The binder covered a largely helical face of EspC, a type VII (ESX) excreted virulence factor from Streptomyces. This surface combined acidic side chains with exposed aromatic rings, a few arginines and a small aliphatic patch.

Target sequence: MSDIEALLTELSGLRAARPTGPDGVEALLARARSAAGRWADVLYDVRRSAQGQVGPRADAALEVAFRRAEESYVELEIALADCSRGRPGGH

Starting nanobody (VHH) sequence: QLQLVESGGGLVQAGGSLRLSCTASGSVYLQGWFRQGPGKEREFVAVIRIPGGTTYYVDSVKGRFTISRDNAKNTLYLQMNSLKSEDTAVYYCAARASDDLNTLYWGKGTRVTVSS

Predicted structure:
Amino acid sequence: MSDIEALLTELSGLRAARPTGPDGVEALLARARSAAGRWADVLYDVRRSAQGQVGPRADAALEVAFRRAEESYVELEIALADCSRGRPGGH
Amino acid sequence: QLQLVESGGGLVQAGGSLRLSCTASGSVYLQGWFRQGPGKEREFVAVIRIPGGTTYYVDSVKGRFTISRDNAKNTLYLQMNSLKSEDTAVYYCAARASDDLNTLYWGKGTRVTVSS
């Protein structure tokens, strides 16, 4: 679970963050986006490890948890891309 | 340094279809499409996350556009059906490389013009 330990450390830093200005908020969003992607990867692996070891209701719940984590990651990517204002064309 | 090469843009009549392609030079974690219409800000269109394969679309294109990948060719496709004049834009491929999730890479764009 080295990935989960790294994630827990990053999450602690995110909760303590007090960004200032648009650049600080963008940096915070980038960290949150990365943490969300790691979380989605962890849940993908957890569901795979649980395959054949849990009942159908638990398996369905793990599928939903994984999909919602992926959606959270995607929304953070969209938010971060939108925060790149002042760079016309996104270059 | 990840490079993204788009193709497939062109002129099409309203109601028509086009298929855009974006080939990546290396392994990608996330790949998608943004567009910028005349006089407008760049907007998100569609994305796929490579682990898990989940796709996501902006509401205005749902049911009309389909994103997919050919993993062997490392190529992302955007199938655009039932095109409308408001879909006229330069379409940009964007991606995050598997080995550098902090850089968002952009292609040079491919122009799509939908005539009424």
């Amino acid at each position: 679970m080295s990935d989960i330990e790294a994630l827990l450390t990053e999450l602690s830093g995110l909760r303590a963050a007090r960004p200032t200005g648009p650049d600080g908020v963008e940096a915070l969003l980038a960290r949150a986006r990365s943490a969300a992607g790691r979380w989605a990867d962890v849940l993908y692996d957890v569901r795979r490890s649980a395959q054949g070891q849990v009942g159908p209701r638990a398996d369905a719940a793990l599928e939903v948890a994984f999909r919602r984590a992926e959606e959270s990651y995607v929304e953070l990517e969209i938010a971060l891309a939108d925060c790149s204002r002042g760079r016309p064309g996104g270059h | 340094q990840l490079q993204l090469v788009e193709s497939g843009g062109g002129l099409v009549q309203a109601g028509g279809s086009l298929r855009l392609s974006c080939t990546a030079s290396g392994s990608v974690y996330l790949q998608g499409w943004f567009r910028q219409g005349p006089g407008k800000e760049r907007e998100f269109v569609a994305v796929i996350r490579i682990p898990g394969g989940t796709t996501y679309y902006v509401d205005s294109v749902k049911g009309r556009f389909t994103i997919s990948r050919d993993n062997a060719k490392n190529t992302l496709y955007l199938q655009m059906n039932s095109l409308k004049s408001e879909d006229t834009a330069v379409y940009y491929c964007a991606a995050r490389a598997s080995d550098d999730l902090n850089t968002l890479y952009w292609g040079k764009g491919t122009r799509v013009t939908v005539s009424s």

All structures and effects on binding were predicted computationally rather than measured. Residues were numbered sequentially along each chain, not by an antibody scheme. Every change was made to the binder, and each design was built from and compared with the best one so far, termed the working design.

## Design 1

Changing Tyr29 to Trp and Asn102 to Glu diminished predicted affinity relative to the starting design. Tyr29 had hydrogen-bonded to target Asp41 and the Gly37 backbone while resting against Tyr73, and Asn102 had hydrogen-bonded to target Arg33. The variant could not be placed reliably on the target, and the two effects could not be separated.

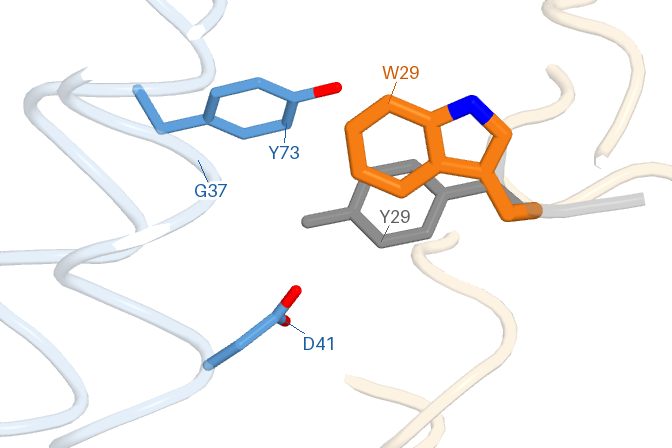
Tyr29 to Trp near target Gly37, Asp41 and Tyr73, with the old side chain in gray, the new one in orange and target residues in blue. Here and below, any dashes link polar atoms that lie close in one sampled model; only those that persist from model to model count as bonds in the text.

## Design 2

Versus the working design, the Asn102 to Arg variant was predicted to be the weaker binder. It replaced a neutral hydrogen-bond partner of target Arg33 with a like charge. Loss of that bond may have contributed, but no dependable model of the complex emerged.

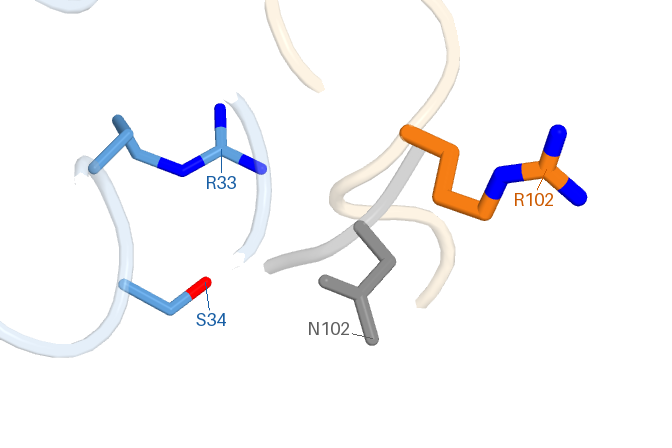
Asn102 to Arg beside target Arg33 and Ser34.

## Design 3

Pro51 to Lys was computed to be highly favorable for binding. Proline had only grazed target Asp41 and Glu70, whereas lysine formed salt bridges with target Asp3 and Asp45 and lay against Asp41 and Tyr44. Its long hydrocarbon stem and positive tip probably suited this aromatic ring flanked by acids.

Elsewhere, binder Tyr29 and Leu101 gained contacts with target Arg38, and binder Asn102 lost its hydrogen bond to target Arg33. This variant became the working design.

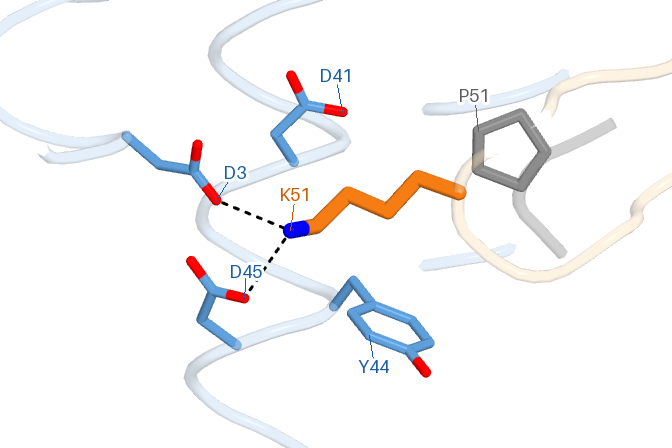
Pro51 to Lys among target Asp3, Asp41, Tyr44 and Asp45.

## Design 4

Arg96 to Ser yielded a much looser predicted binder. Despite the like charge of target Arg33, arginine had lain against both that residue and target Glu77, forming a salt bridge with the latter. Serine was presumably too short to replace these contacts, although its binding geometry remained uncertain.

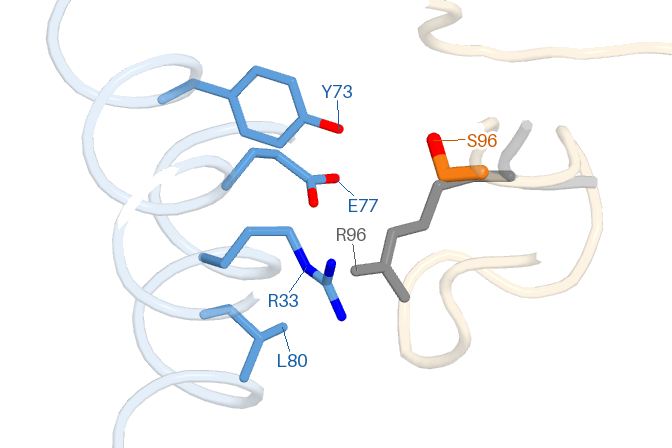
Arg96 to Ser near target Arg33, Tyr73 and Glu77.

## Design 5

For Arg49 to His with Arg96 to Thr, the prediction was a large loss in affinity. Arg49 had formed salt bridges with target Asp41 and Glu70, and Arg96 with target Glu77. Removing both positive charges from an acidic interface was a plausible cause, but there was no reliable structure to support it.

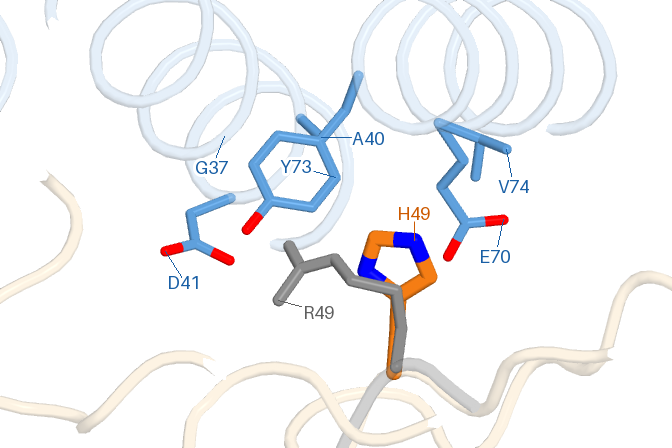
Arg49 to His near target Asp41, Glu70 and Tyr73.

## Design 6

With Arg96 changed to Lys, computed affinity fell far below that of the working design. The variant had no well-defined placement on the target. Because lysine preserved the charge, the result suggested that arginine's reach or flat guanidinium group mattered beside target Arg33 and Glu77.

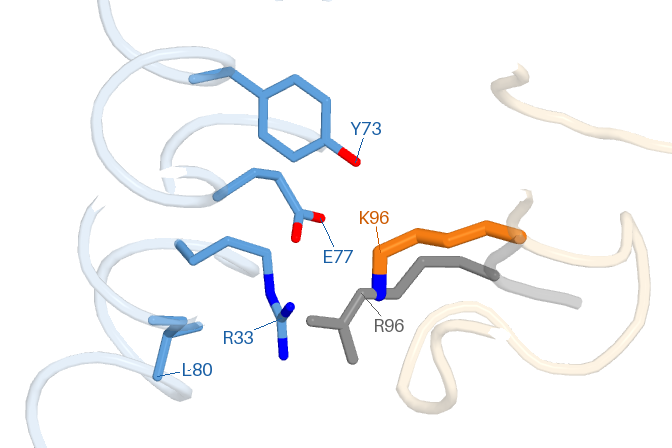
Arg96 to Lys near target Arg33, Tyr73 and Glu77.

## Design 7

The variant combining Leu30 to Ile and Gly52 to Ser was predicted to be the stronger binder. Glycine had scarcely reached target Tyr44, while serine nestled against target Tyr44 and Phe66 and hydrogen-bonded to Glu70. Ile30 kept leucine's contact with target Tyr73 but lost that with Glu77. The new contacts lay at Ser52, although neither change was tested alone. Both were carried into the working design.

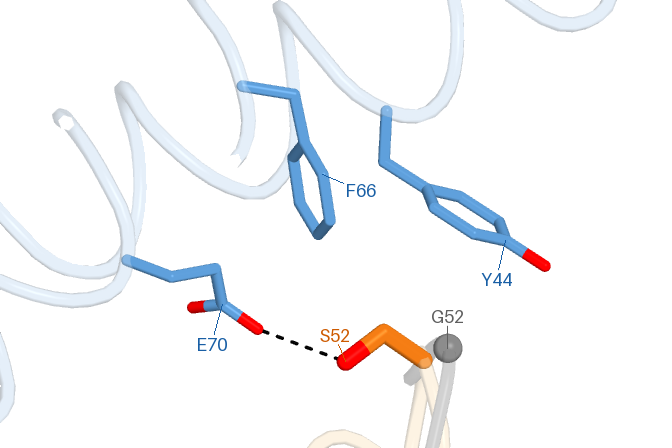
Gly52 to Ser beside target Tyr44, Phe66 and Glu70.

## Design 8

Tyr29 to Asn was modelled as highly unfavorable for binding. Tyrosine had hydrogen-bonded to target Asp41 and the backbone of Gly37 and Arg38, with its ring against Asp41 and Tyr73. Asparagine made only marginal contact, and binder Lys51 also stopped resting on target Asp41. A polar group was apparently of little use without the ring's reach.

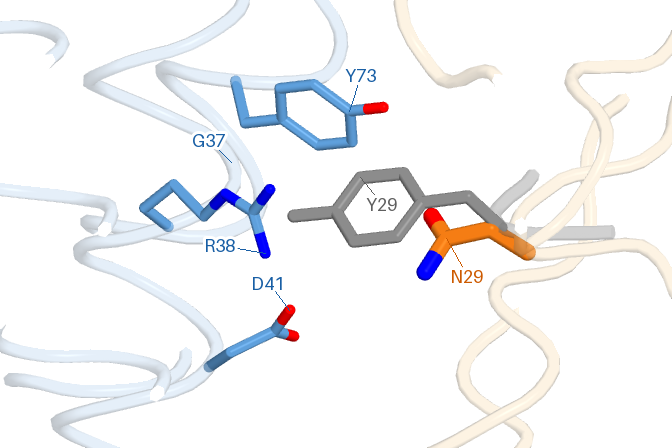
Tyr29 to Asn near target Gly37, Arg38, Asp41 and Tyr73.

## Design 9

Asn102 to Arg, applied to the updated working design, yielded a binder predicted to be about equivalent and was not retained. Both side chains merely brushed target Arg33. Unlike in design 2, asparagine had no hydrogen bond to lose, which may explain the different outcomes of the same change.

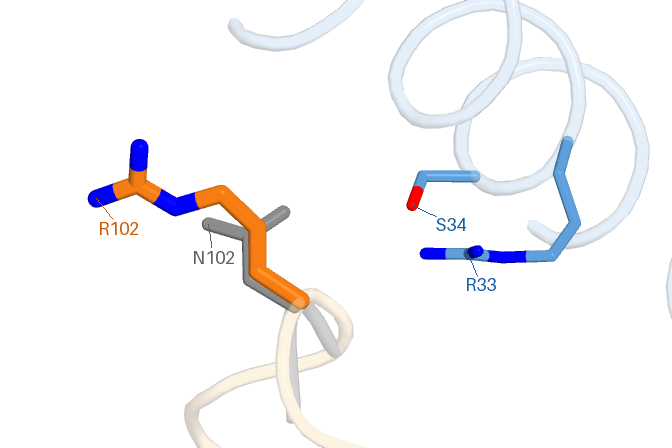
Asn102 to Arg beside target Arg33 and Ser34.

## Design 10

For Leu101 to Val with Asn102 to Tyr, the computation indicated no real difference in affinity. Val101 kept the backbone hydrogen bond to target Arg33 but gave up leucine's contacts with Ser34 and Arg38. Tyr102 hydrogen-bonded to target Glu10 and lay against Ala30, Arg31 and Ser34, and further packing appeared elsewhere. Gains and losses may have cancelled, and the working design was unchanged.

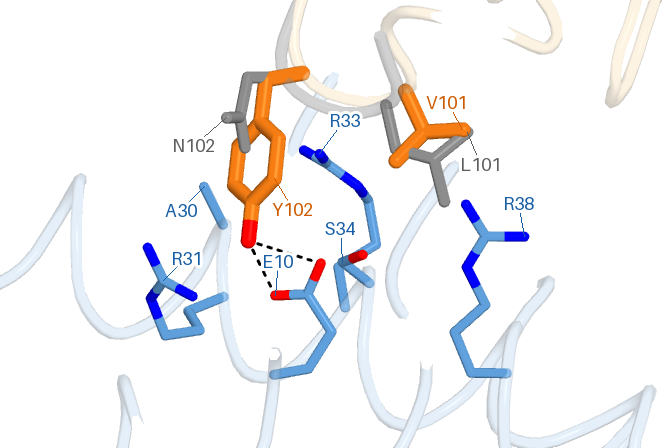
Leu101 to Val and Asn102 to Tyr near target Glu10, Arg33, Ser34 and Arg38.

## Design 11

Changing Tyr29 to Phe and Ser52 to Phe sharply diminished predicted affinity. Lacking the hydroxyl, Phe29 lost all of tyrosine's hydrogen bonds and touched only target Tyr73. Phe52 packed more broadly than serine but lost the bond to target Glu70, while binder Lys51 lost contacts with target Asp3, Asp41 and Tyr44. The missing hydroxyls, the added bulk beside Lys51, or both could have been responsible.

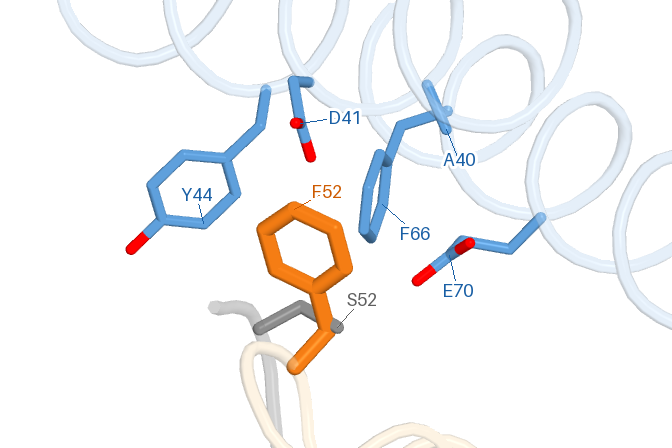
Ser52 to Phe among target Asp41, Tyr44, Phe66 and Glu70.

## Design 12

Versus the working design, the Arg49 to Pro variant was expected to bind far more weakly. Proline still touched target Glu70 but lost the salt bridges to Asp41 and Glu70, the hydrogen bond to the Gly37 backbone and the contact with Tyr73. Binder Lys51 also switched from target Asp3 and Asp45 to Asp41, suggesting that this acidic cluster was best served by both basic residues.

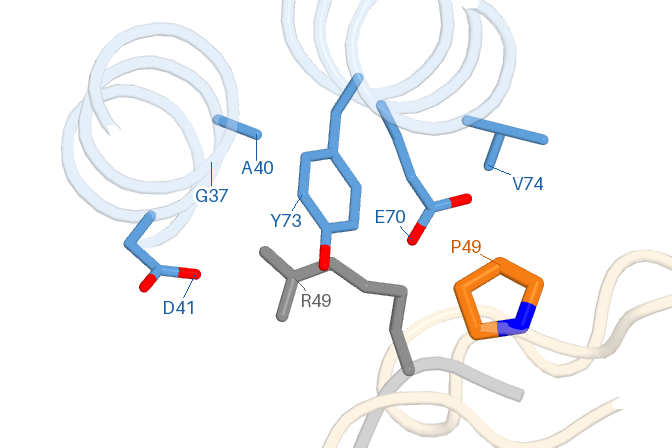
Arg49 to Pro near target Gly37, Asp41, Glu70 and Tyr73.

## Design 13

Lys51 to Val with Ser52 to Ala was computed to be unfavorable for binding. Both new residues touched target Tyr44, but valine lost the salt bridges to target Asp3 and Asp45, and alanine lost the hydrogen bond to Glu70. Binder Thr54 and Tyr56 bonded to target Glu70 instead, apparently without fully compensating.

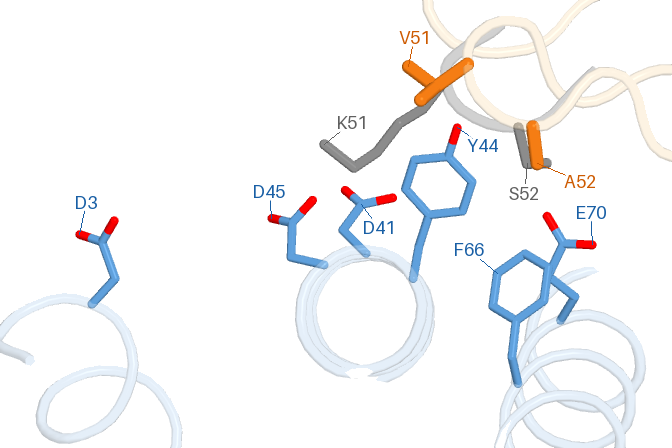
Lys51 to Val and Ser52 to Ala near target Asp3, Tyr44, Asp45 and Glu70.

## Design 14

Lys51 to Val with Leu101 to Gln yielded a much looser binder in the prediction. Valine again lacked lysine's salt bridges, and Gln101 kept the backbone bond to target Arg33 but not the packing against Ser34 and Arg38. Binder Ser52 also lost contact with target Tyr44. The share due to each change was unresolved.

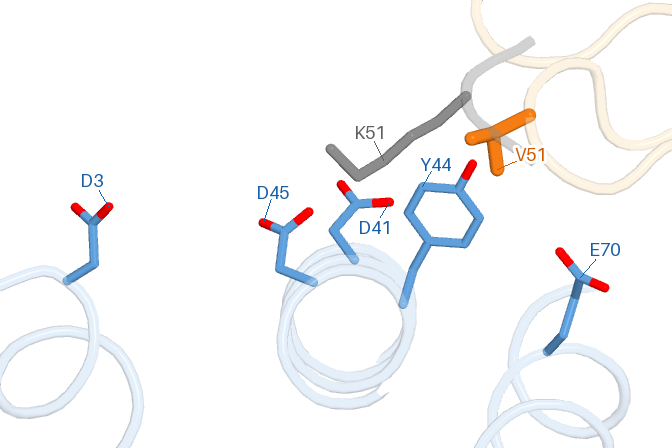
Lys51 to Val among target Asp3, Asp41, Tyr44 and Asp45.

## Design 15

For Tyr29 to Arg with Leu104 to Glu, the modelled result was a large loss in affinity. Arg29 formed salt bridges with target Asp3 and Asp41, but forfeited tyrosine's hydrogen bonds to the target backbone and its ring packing, and sat close to target Arg38. Leu104 had hardly contacted target Ala81, whereas Glu104 approached target Glu77. Like-charge repulsion may therefore have contributed at either site.

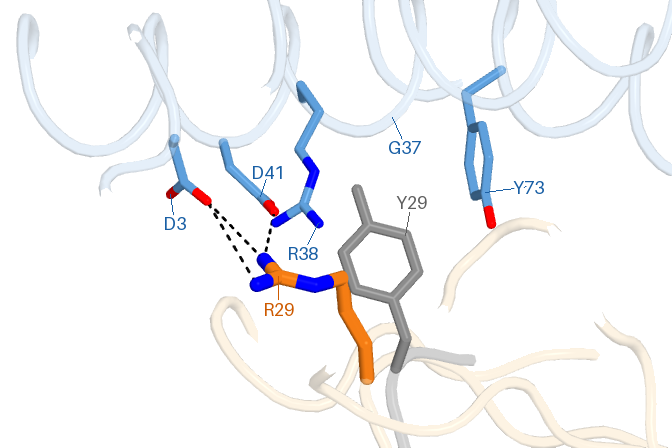
Tyr29 to Arg near target Asp3, Arg38, Asp41 and Tyr73.

## Design 16

Changing Lys51 to Leu lowered predicted affinity. Leucine preserved the packing against target Asp41 and Tyr44 but could not form salt bridges with Asp3 and Asp45. This implied that lysine's charge contributed beyond its hydrocarbon stem.

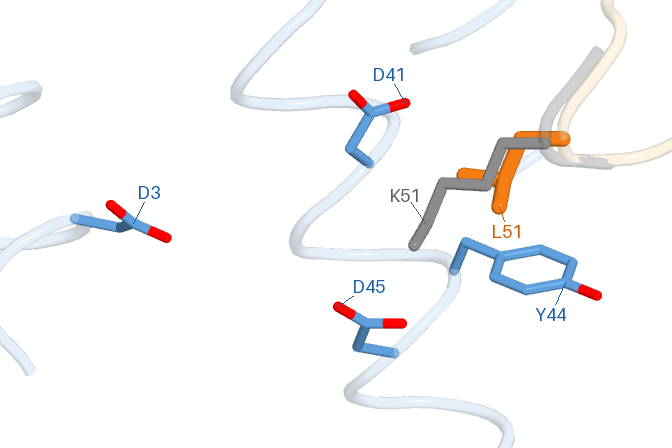
Lys51 to Leu among target Asp3, Asp41, Tyr44 and Asp45.

## Design 17

The Leu101 to Trp variant was computed to be a weaker binder than the working design. Tryptophan kept leucine's contacts and added one with target Gly37. However, binder Tyr29 lost its hold on target Gly37 and Asp41 and bonded to Arg33 instead. The larger ring seemed to gain its contact at a neighbor's expense.

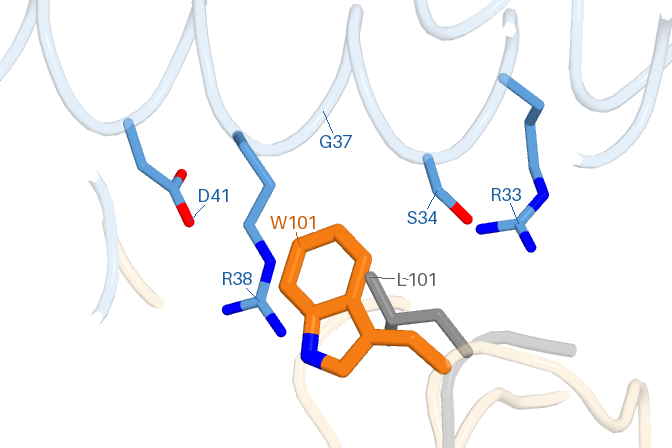
Leu101 to Trp near target Arg33, Ser34, Gly37 and Arg38.

## Design 18

Lys51 to His was predicted to be strongly detrimental to binding. Histidine lay against target Asp41 and Tyr44 and hydrogen-bonded to Asp45, but formed no salt bridges, probably because it is shorter and mostly uncharged. The contacts did not explain why the penalty exceeded that of leucine.

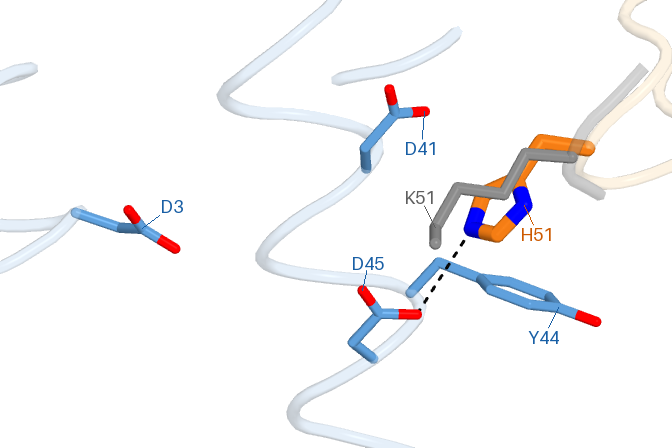
Lys51 to His among target Asp3, Asp41, Tyr44 and Asp45.

## Design 19

Lys51 to Ser yielded a far looser modelled binder. Serine only skimmed target Asp41 and Tyr44 and reached neither Asp3 nor Asp45. The large penalty was consistent with losing both charge and packing.

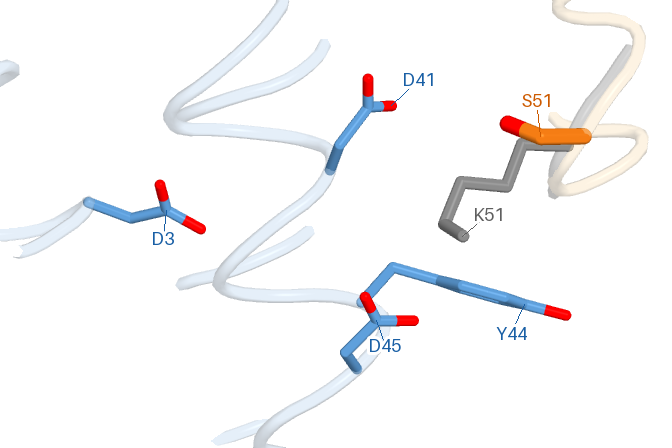
Lys51 to Ser among target Asp3, Asp41, Tyr44 and Asp45.

## Final design and target preferences

Design 7 was the best overall. It carried Leu30 to Ile, Pro51 to Lys and Gly52 to Ser, had a confidently modelled interface, and was predicted to bind far better than the starting nanobody.

Final sequence: QLQLVESGGGLVQAGGSLRLSCTASGSVYIQGWFRQGPGKEREFVAVIRIKSGTTYYVDSVKGRFTISRDNAKNTLYLQMNSLKSEDTAVYYCAARASDDLNTLYWGKGTRVTVSS

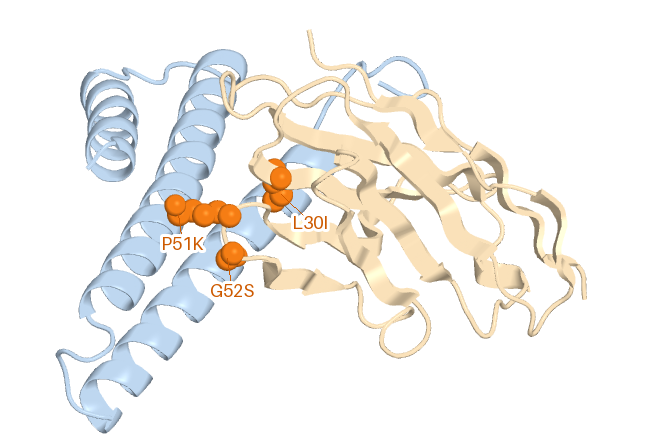
The final complex, with the target in pale blue, the binder in pale orange and side chains differing from the start as orange spheres.

The predictions favored long, positive binder side chains facing the target's acids: Arg49 at target Asp41 and Glu70, Lys51 at target Asp3 and Asp45, and Arg96 at target Glu77. Shape appeared to matter as well as charge, since lysine could not replace Arg96.

They also favored tyrosine at binder position 29, offering a ring to target Tyr73 and hydrogen bonds to Asp41 and the nearby backbone. A small hydroxyl-bearing residue seemed to suit position 52, beside target Tyr44, Phe66 and Glu70, although that evidence came only from paired changes. Binder Leu101 covered target Ser34 and Arg38. Binder Ile30, Phe34, Phe44, Val47 and Tyr56 supplied nonpolar packing across target Tyr73, Val74, Ile78 and Ala81, but their individual importance was untested.

The predictions disfavored shortening or neutralizing the three basic residues, replacing Tyr29, and adding bulk at position 101 that disturbed Tyr29. With Lys51 in place, position 102 tolerated the changes tried but offered no evident gain. Extra contacts alone were not enough, and the favored designs kept the salt bridges and the Tyr29 hydrogen bonds intact.